Interviewer: What surface does the binder cover on this target, a bacterial FAD-binding FR-type domain-containing protein?

Designer: Mostly beta strands, with adjoining loops and a little helix. The structures and outcomes here all come from computation, and nothing is measured.

Interviewer: The target sequence is: MDLKAIELIETITLHKENFTPKVFEKGTVLKVMMPTPTSLLVSDDEGFSFTIALDEEGKTWHPL

The starting binder, a nanobody, is: QVQLQESGGGLVQAGGSLRLSCAASGYTVSSRLNGWYRQAPGKEREFVAAIDTGGGTNYADSVKGRFTISRDNAKNTVYLQMNSLKPEDTAVYYCAAFGSSAKEAYAYWGQGTQVTVSS

Modelled complex:
Amino acid sequence: MDLKAIELIETITLHKENFTPKVFEKGTVLKVMMPTPTSLLVSDDEGFSFTIALDEEGKTWHPL
Amino acid sequence: QVQLQESGGGLVQAGGSLRLSCAASGYTVSSRLNGWYRQAPGKEREFVAAIDTGGGTNYADSVKGRFTISRDNAKNTVYLQMNSLKPEDTAVYYCAAFGSSAKEAYAYWGQGTQVTVSS
């Protein structure tokens, strides 16, 4: 599995207490930094990194 | 509440070694993906290394073979062993703990520790 990038097929909003929510719109391309057994560590062009679940493939994201 | 504190930075000659430590509280280091990033003056923060919940690791190409990420669950601490250091490794090194998009998605960051490699 040589996955290097994904594309969001749903808009997602990331929340953290006392921080402005961060919105990633449908169509956003994210770089795959590291696959794991249950998730992908992904990053945007600004270096913001988070994990996205593998079982959300086809729902929230798809491989490129 | 997740908190991360880096230590172990300093001045070292090229070819030398340093071990960075990231003491974690508010979570168990084996329960999240943990990583190291670095930022040199005037540059963007870049990925260095990560370790997942199962112990799998990944590294930036520029550090592969020289740096090793590890953790000590008993001390709740993540490490970065840096060998064969080069002047271009000079940066502030940040420890990170990542959540998931479903719940606590934002990464938590430490304050950073300076590593300076002299030629």
């Amino acid at each position: 599995m040589d996955l290097k990038a994904i594309e969001l097929i749903e808009t997602i909003t990331l929340h953290k207490e006392n921080f402005t929510p961060k919105v990633f719109e449908k169509g956003t391309v994210l770089k795959v930094m590291m696959p794991t057994p249950t998730s992908l560590l992904v990053s945007d062009d600004e270096g913001f990194s988070f994990t996205i679940a593998l079982d959300e493939e086809g729902k929230t994201w798809h491989p490129l | 509440q997740v908190q991360l504190q880096e230590s172990g930075g300093g001045l070292v000659q090229a070819g030398g070694s340093l071990r960075l430590s990231c003491a974690a509280s508010g979570y168990t280091v084996s329960s999240r993906l943990n990583g190291w990033y670095r930022q040199a003056p005037g540059k963007e923060r870049e990925f260095v290394a990560a370790i997942d919940t199962g112990g799998g690791t990944n590294y930036a190409d520029s550090v592969k073979g020289r740096f090793t990420i590890s953790r000590d669950n008993a001390k709740n601490t993540v490490y970065l062993q840096m060998n064969s250091l080069k002047p271009e490794d000079t940066a502030v090194y940040y420890c990170a703990a990542f959540g998931s998009s479903a719940k606590e998605a934002y990464a938590y960051w430490g304050q950073g520790t300076q590593v300076t490699v002299s030629s």

Numbering runs sequentially along each chain, without an antibody scheme. What does changing the binder's phenylalanine 98 to glutamate, in the CDR3 loop, do?

Designer: It is predicted to diminish binding. An aromatic ring gives way to a negative charge, but neither this design nor the start docks reliably, so no particular contact can be blamed.

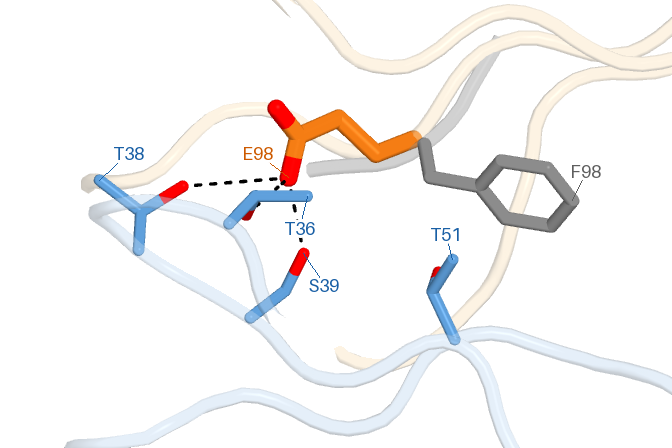
Phenylalanine 98 to glutamate, with the old side chain gray, the new one orange, and target residues including Ser39 and Thr51 blue. These views use one predicted model apiece and draw its polar contacts as dashes; a bond that most other predictions lack is treated as absent in the text.

Interviewer: And phenylalanine 98 to glutamine with serine 101 to leucine, both in CDR3?

Designer: Predicted binding diminishes again. The placement remains uncertain, though both designs remove Phe98, which suggests its ring is useful.

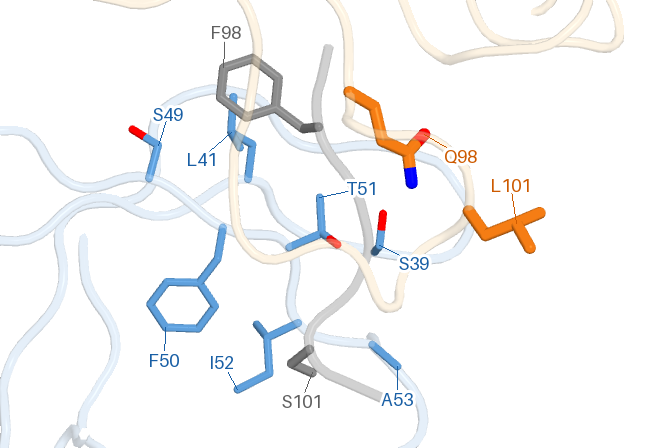
Phenylalanine 98 to glutamine and serine 101 to leucine, with target Leu41, Ser49 and Thr51.

Interviewer: What about asparagine 58 to threonine in CDR2, with serine 101 to asparagine?

Designer: Expected binding is about the same. Both swaps keep small polar side chains, and no dependable binding position emerges. The start remains the best design so far.

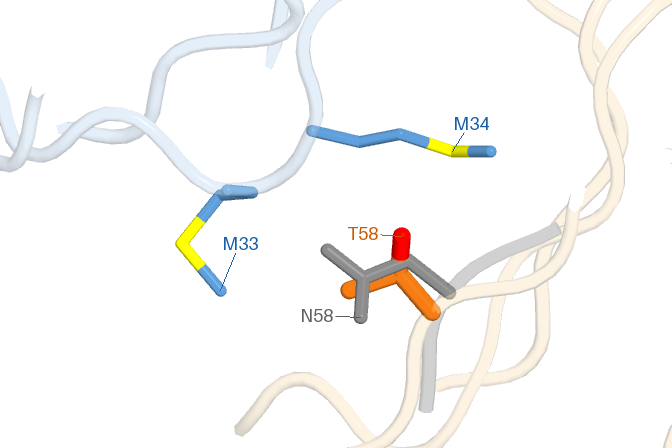
Asparagine 58 to threonine, with target Met33 and Met34.

Interviewer: Phenylalanine 98 to valine, with glycine 99 to tyrosine?

Designer: This CDR3 pair is predicted to diminish binding. There are no trustworthy contacts to compare, and the two effects cannot be separated, although Phe98 is once more removed.

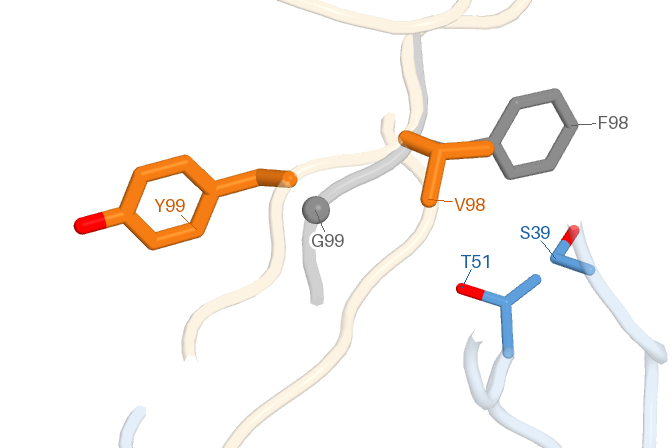
Phenylalanine 98 to valine and glycine 99 to tyrosine, with target Ser39 and Thr51.

Interviewer: How does threonine 57 to phenylalanine fare, in CDR2?

Designer: It leaves predicted binding essentially unchanged. Even with the added ring, the nanobody has no settled place on the target.

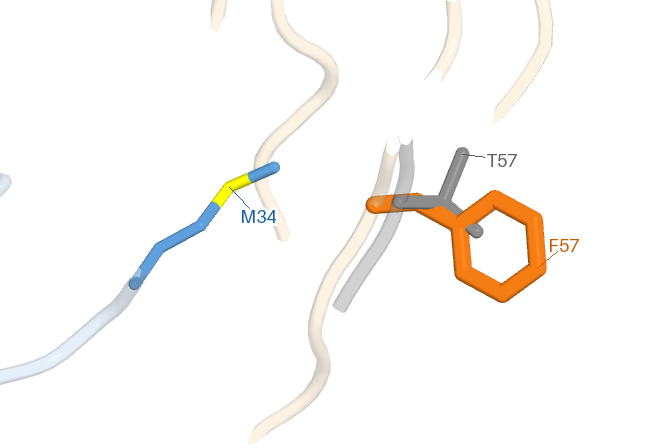
Threonine 57 to phenylalanine, with target Met34.

Interviewer: Arginine 32 to leucine in CDR1, with alanine 107 to serine in CDR3?

Designer: Together they are predicted to boost binding, and both carry forward. The binder now docks credibly, with its Ser107 forming a backbone-to-backbone hydrogen bond to target His15, on a strand. Binder Leu32 makes no consistent contact. Alanine has the same backbone groups as serine, so that bond does not tell us which change helps.

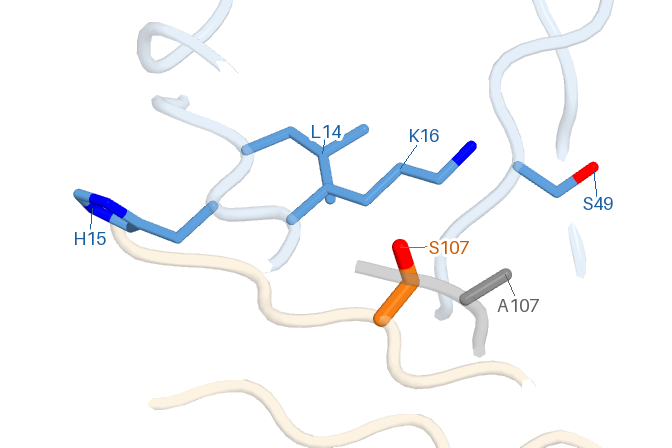
Alanine 107 to serine, with target Leu14, His15 and Lys16.

Interviewer: From there, what about aspartate 52 to phenylalanine in CDR2?

Designer: Modelled binding diminishes sharply. Binder Asp52 only grazes target Pro37, yet with phenylalanine the docking becomes unreliable. There may be too little room for a ring beside that target loop.

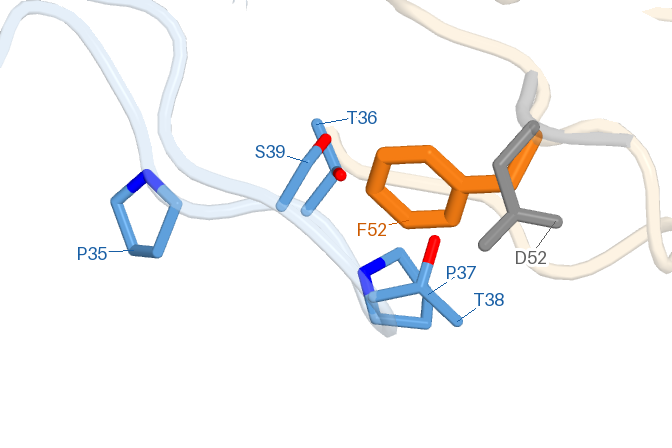
Aspartate 52 to phenylalanine, with target Thr36, Pro37 and Thr38.

Interviewer: Alanine 102 to glycine, in CDR3?

Designer: Predicted binding holds steady, and the change is not kept. The alanine has no lasting contact and the glycine merely brushes target Ile12, so the methyl group seems dispensable.

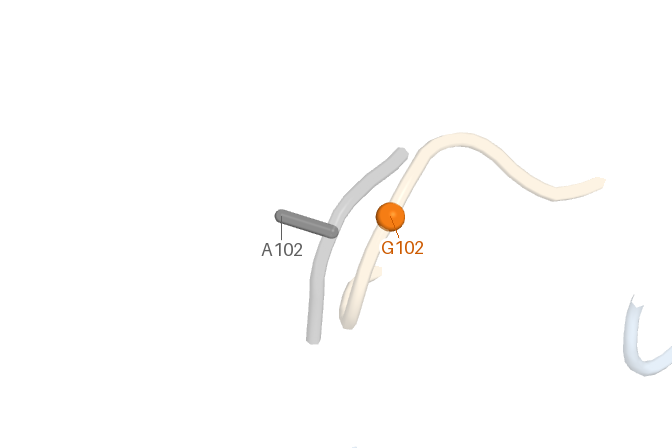
Alanine 102 to glycine, with no target residue near enough to draw.

Interviewer: And glycine 56 to serine, in CDR2?

Designer: That is predicted to diminish binding. Neither residue steadily touches the target, so contacts do not explain it. Perhaps the loop needs a backbone shape that glycine adopts more easily.

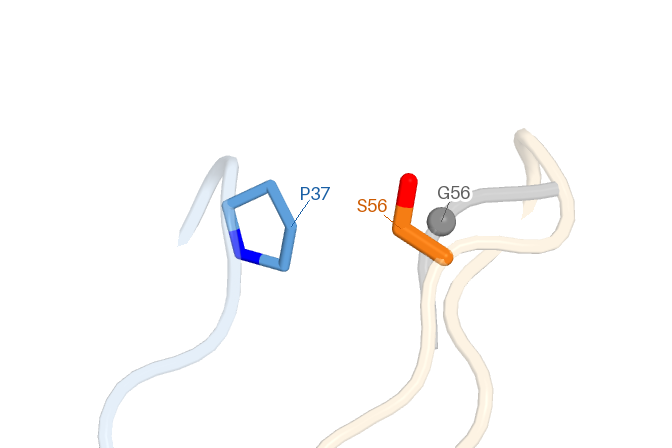
Glycine 56 to serine, with target Pro37.

Interviewer: Further along CDR2, threonine 57 to isoleucine with asparagine 58 to tyrosine?

Designer: Expected binding is greatly diminished. Beforehand, binder Asn58 rests against target Met34 while binder Thr57 has no regular partner. Afterwards, the complex is poorly defined. Added bulk could be responsible, at either position.

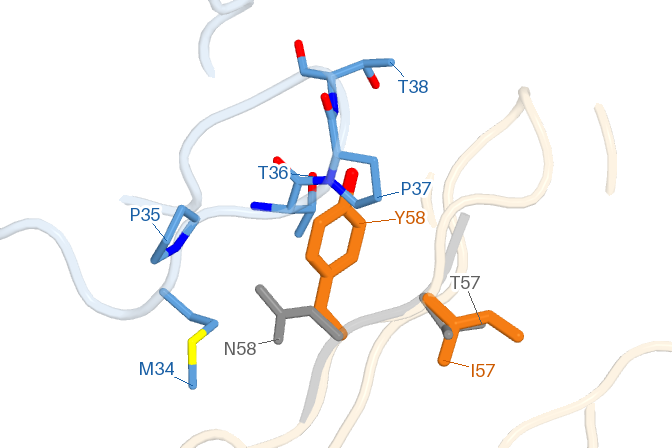
Threonine 57 to isoleucine and asparagine 58 to tyrosine, with target Met34, Pro35 and Thr36.

Interviewer: What about asparagine 58 to lysine with alanine 102 to glycine?

Designer: The pair boosts predicted binding and joins the best design so far. Binder Lys58 lies against target Met34 as the asparagine does, and Gly102 adds a light touch on target Ile12. Since the glycine alone is neutral, the gain probably comes from lysine or the combination. Lysine's long, flexible hydrocarbon stem may suit methionine.

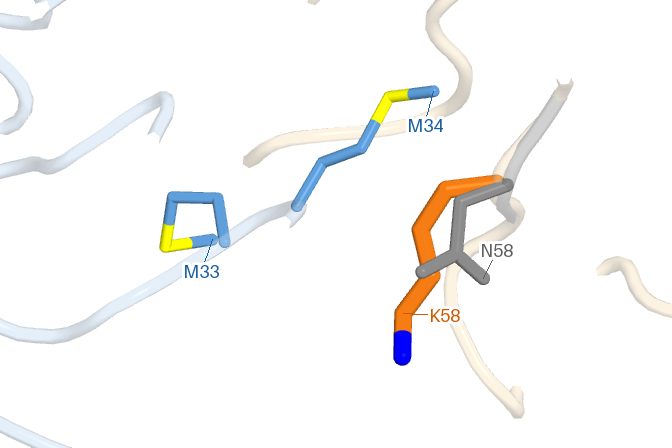
Asparagine 58 to lysine, with target Met33 and Met34.

Interviewer: Alanine 50 to histidine in CDR2, with glycine 102 to tyrosine?

Designer: These are predicted to diminish binding severely. Binder Ala50 just reaches target Met34 and Leu41, and Gly102 skims target Ile12. With rings at both positions, no convincing arrangement remains. A light contact need not mean there is space to fill.

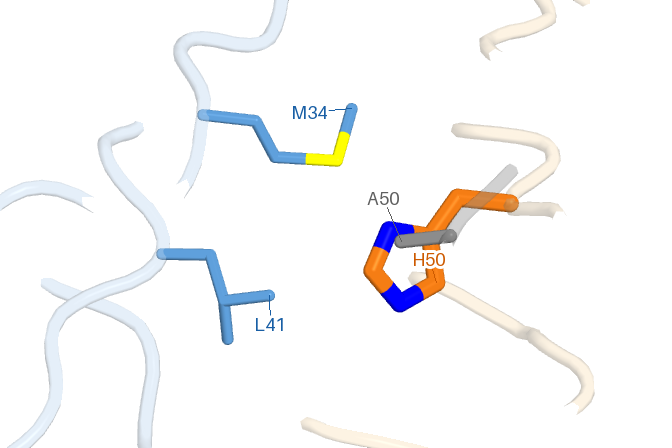
Alanine 50 to histidine, with target Met34 and Leu41.

Interviewer: Leucine 33 to phenylalanine in CDR1, with alanine 50 to tryptophan?

Designer: Here too, computed binding diminishes greatly. Binder Leu33 nestles against target Leu41 and Thr51, and binder Ala50 borders that same leucine. Enlarging both leaves the docking uncertain, plausibly by crowding one hydrophobic patch.

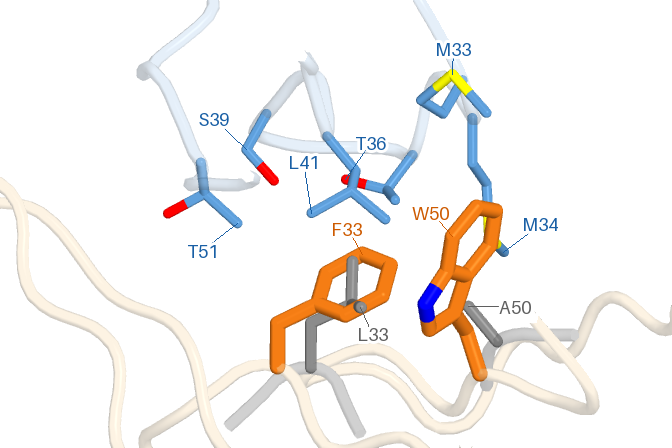
Leucine 33 to phenylalanine and alanine 50 to tryptophan, with target Met34, Leu41 and Thr51.

Interviewer: In CDR3, serine 100 to arginine with serine 107 to glycine?

Designer: The prediction is for much diminished binding. Binder Arg100 gains a salt bridge to target Glu56 but gives up serine's hydrogen bonds to target Thr51, including one to its backbone. Binder Gly107 loses the backbone bond to target His15, only brushing that residue and its neighbors.

Other contacts shift too. Binder Tyr37 loses its hydrogen bond to target Ser49, binder Leu33 trades target Leu41 for Thr36, and binder Phe47 moves from target Met33 to Met34. One new salt bridge apparently cannot offset that disruption.

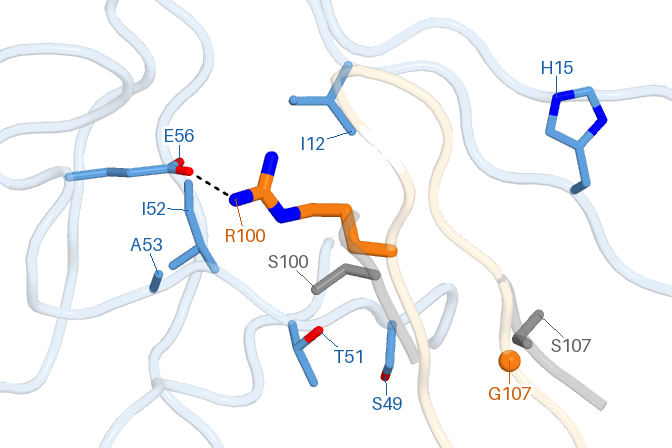
Serine 100 to arginine and serine 107 to glycine, with target His15, Thr51 and Glu56.

Interviewer: And serine 107 to histidine on its own?

Designer: It is predicted to diminish binding steeply. The backbone bond to target His15 is no longer evident, because the binder cannot be placed with confidence. A large side chain may keep the two backbones apart.

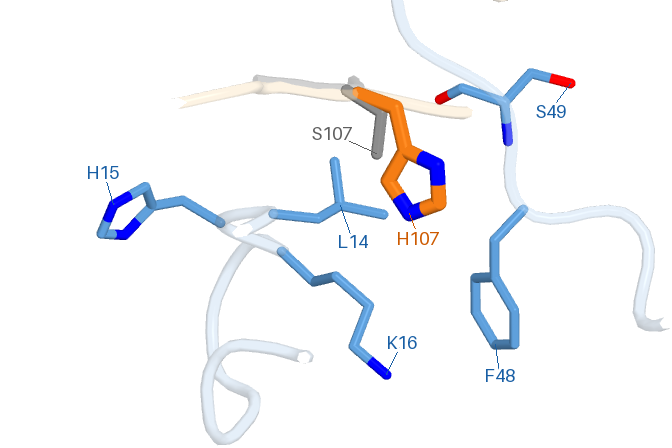
Serine 107 to histidine, with target Leu14, His15 and Phe48.

Interviewer: Lysine 103 to tryptophan with glutamate 104 to asparagine, also in CDR3?

Designer: Modelled binding is heavily diminished. Binder Lys103 lies along target Glu10 and Ile12, forms a salt bridge with that glutamate, and pairs backbones with target Thr13. Binder Glu104 leans on target His15 and hydrogen bonds to it. The new design has no reliable placement, and losing those side-chain interactions is a likely reason.

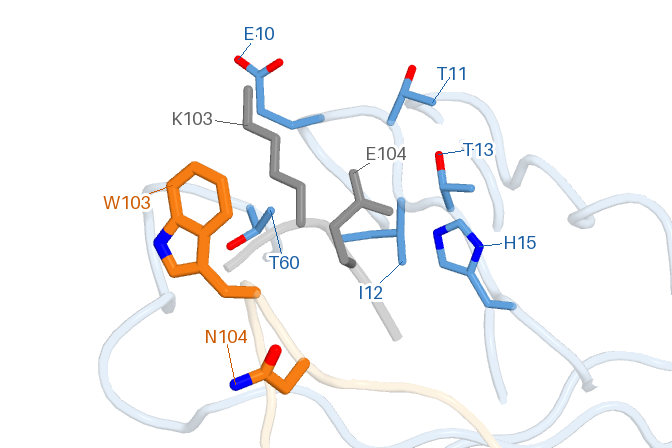
Lysine 103 to tryptophan and glutamate 104 to asparagine, with target Glu10, Ile12 and His15.

Interviewer: Leucine 33 to phenylalanine, now with tyrosine 106 to lysine in CDR3?

Designer: This combination strongly diminishes predicted binding. Binder Leu33 fits against target Leu41 and Thr51, and binder Tyr106 against target His15. With both replaced, the docking is unresolved. Both designs containing Phe33 fare badly, but neither isolates it.

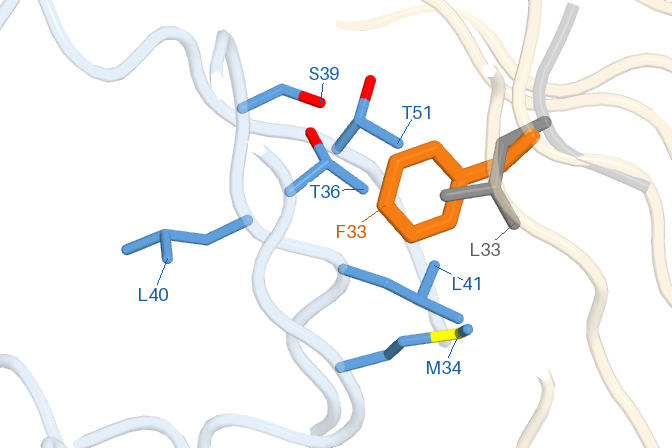
Leucine 33 to phenylalanine, with target Leu41 and Thr51.

Interviewer: What does glycine 99 to tyrosine do alone, in CDR3?

Designer: It is predicted to boost binding, and it is kept. The contacts do not show why: tyrosine, like glycine, only grazes target Thr51, and binder Glu104 stops packing against target His15 while retaining its hydrogen bond. Replacing glycine might stiffen the loop. The earlier loss with Tyr99 involves a different background and the removal of Phe98, either of which could mask a benefit.

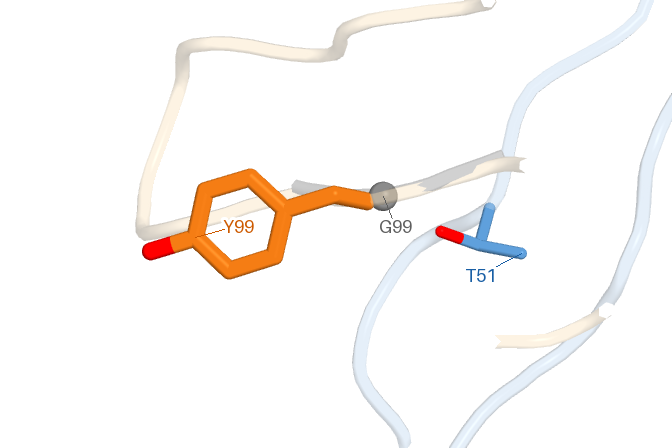
Glycine 99 to tyrosine, with target Thr51.

Interviewer: Which design is best overall?

Designer: That one, with this sequence: QVQLQESGGGLVQAGGSLRLSCAASGYTVSSLLNGWYRQAPGKEREFVAAIDTGGGTKYADSVKGRFTISRDNAKNTVYLQMNSLKPEDTAVYYCAAFYSSGKEAYSYWGQGTQVTVSS

It combines arginine 32 to leucine, asparagine 58 to lysine, glycine 99 to tyrosine, alanine 102 to glycine and alanine 107 to serine. Together they are predicted to boost binding greatly over the start, although confidence in the modelled interface is only moderate.

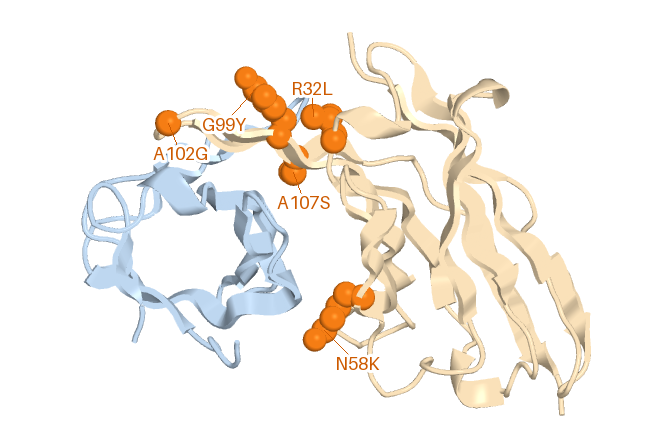
The whole final complex, with the target pale blue, the binder pale orange, and side chains that differ from the start as orange spheres.

Interviewer: So what does this target want from a binder?

Designer: The predictions favor a CDR3 that pairs with a target strand, with binder Lys103, Ala105 and Ser107 supplying backbone bonds to target Thr13 and His15. Side chains add to that pairing: a positive Lys103 for target Glu10, a small Ala105 against target Leu14 and Phe50, and a hydrogen-bonding Glu104 and aromatic Tyr106 at target His15.

They also favor nonpolar packing, with binder Leu33 and Phe98 on target Leu41, binder Phe47 on target Met33, and binder Lys58 alongside the compact Asp52 at target Met34. Hydroxyl-bearing Ser100 and Tyr37 on the binder bond to target Thr51 and Ser49, respectively. Framework Trp109 rests on target Lys16, though the binder's Arg45 puts a like charge nearby.

The predictions argue against rings at binder positions 52 and 107, serine at 56, and replacing Phe98. Less certainly, since the changes come in pairs, they discourage rings at 33, 50 and 58, and trading Ser100's hydrogen bonds for a salt bridge.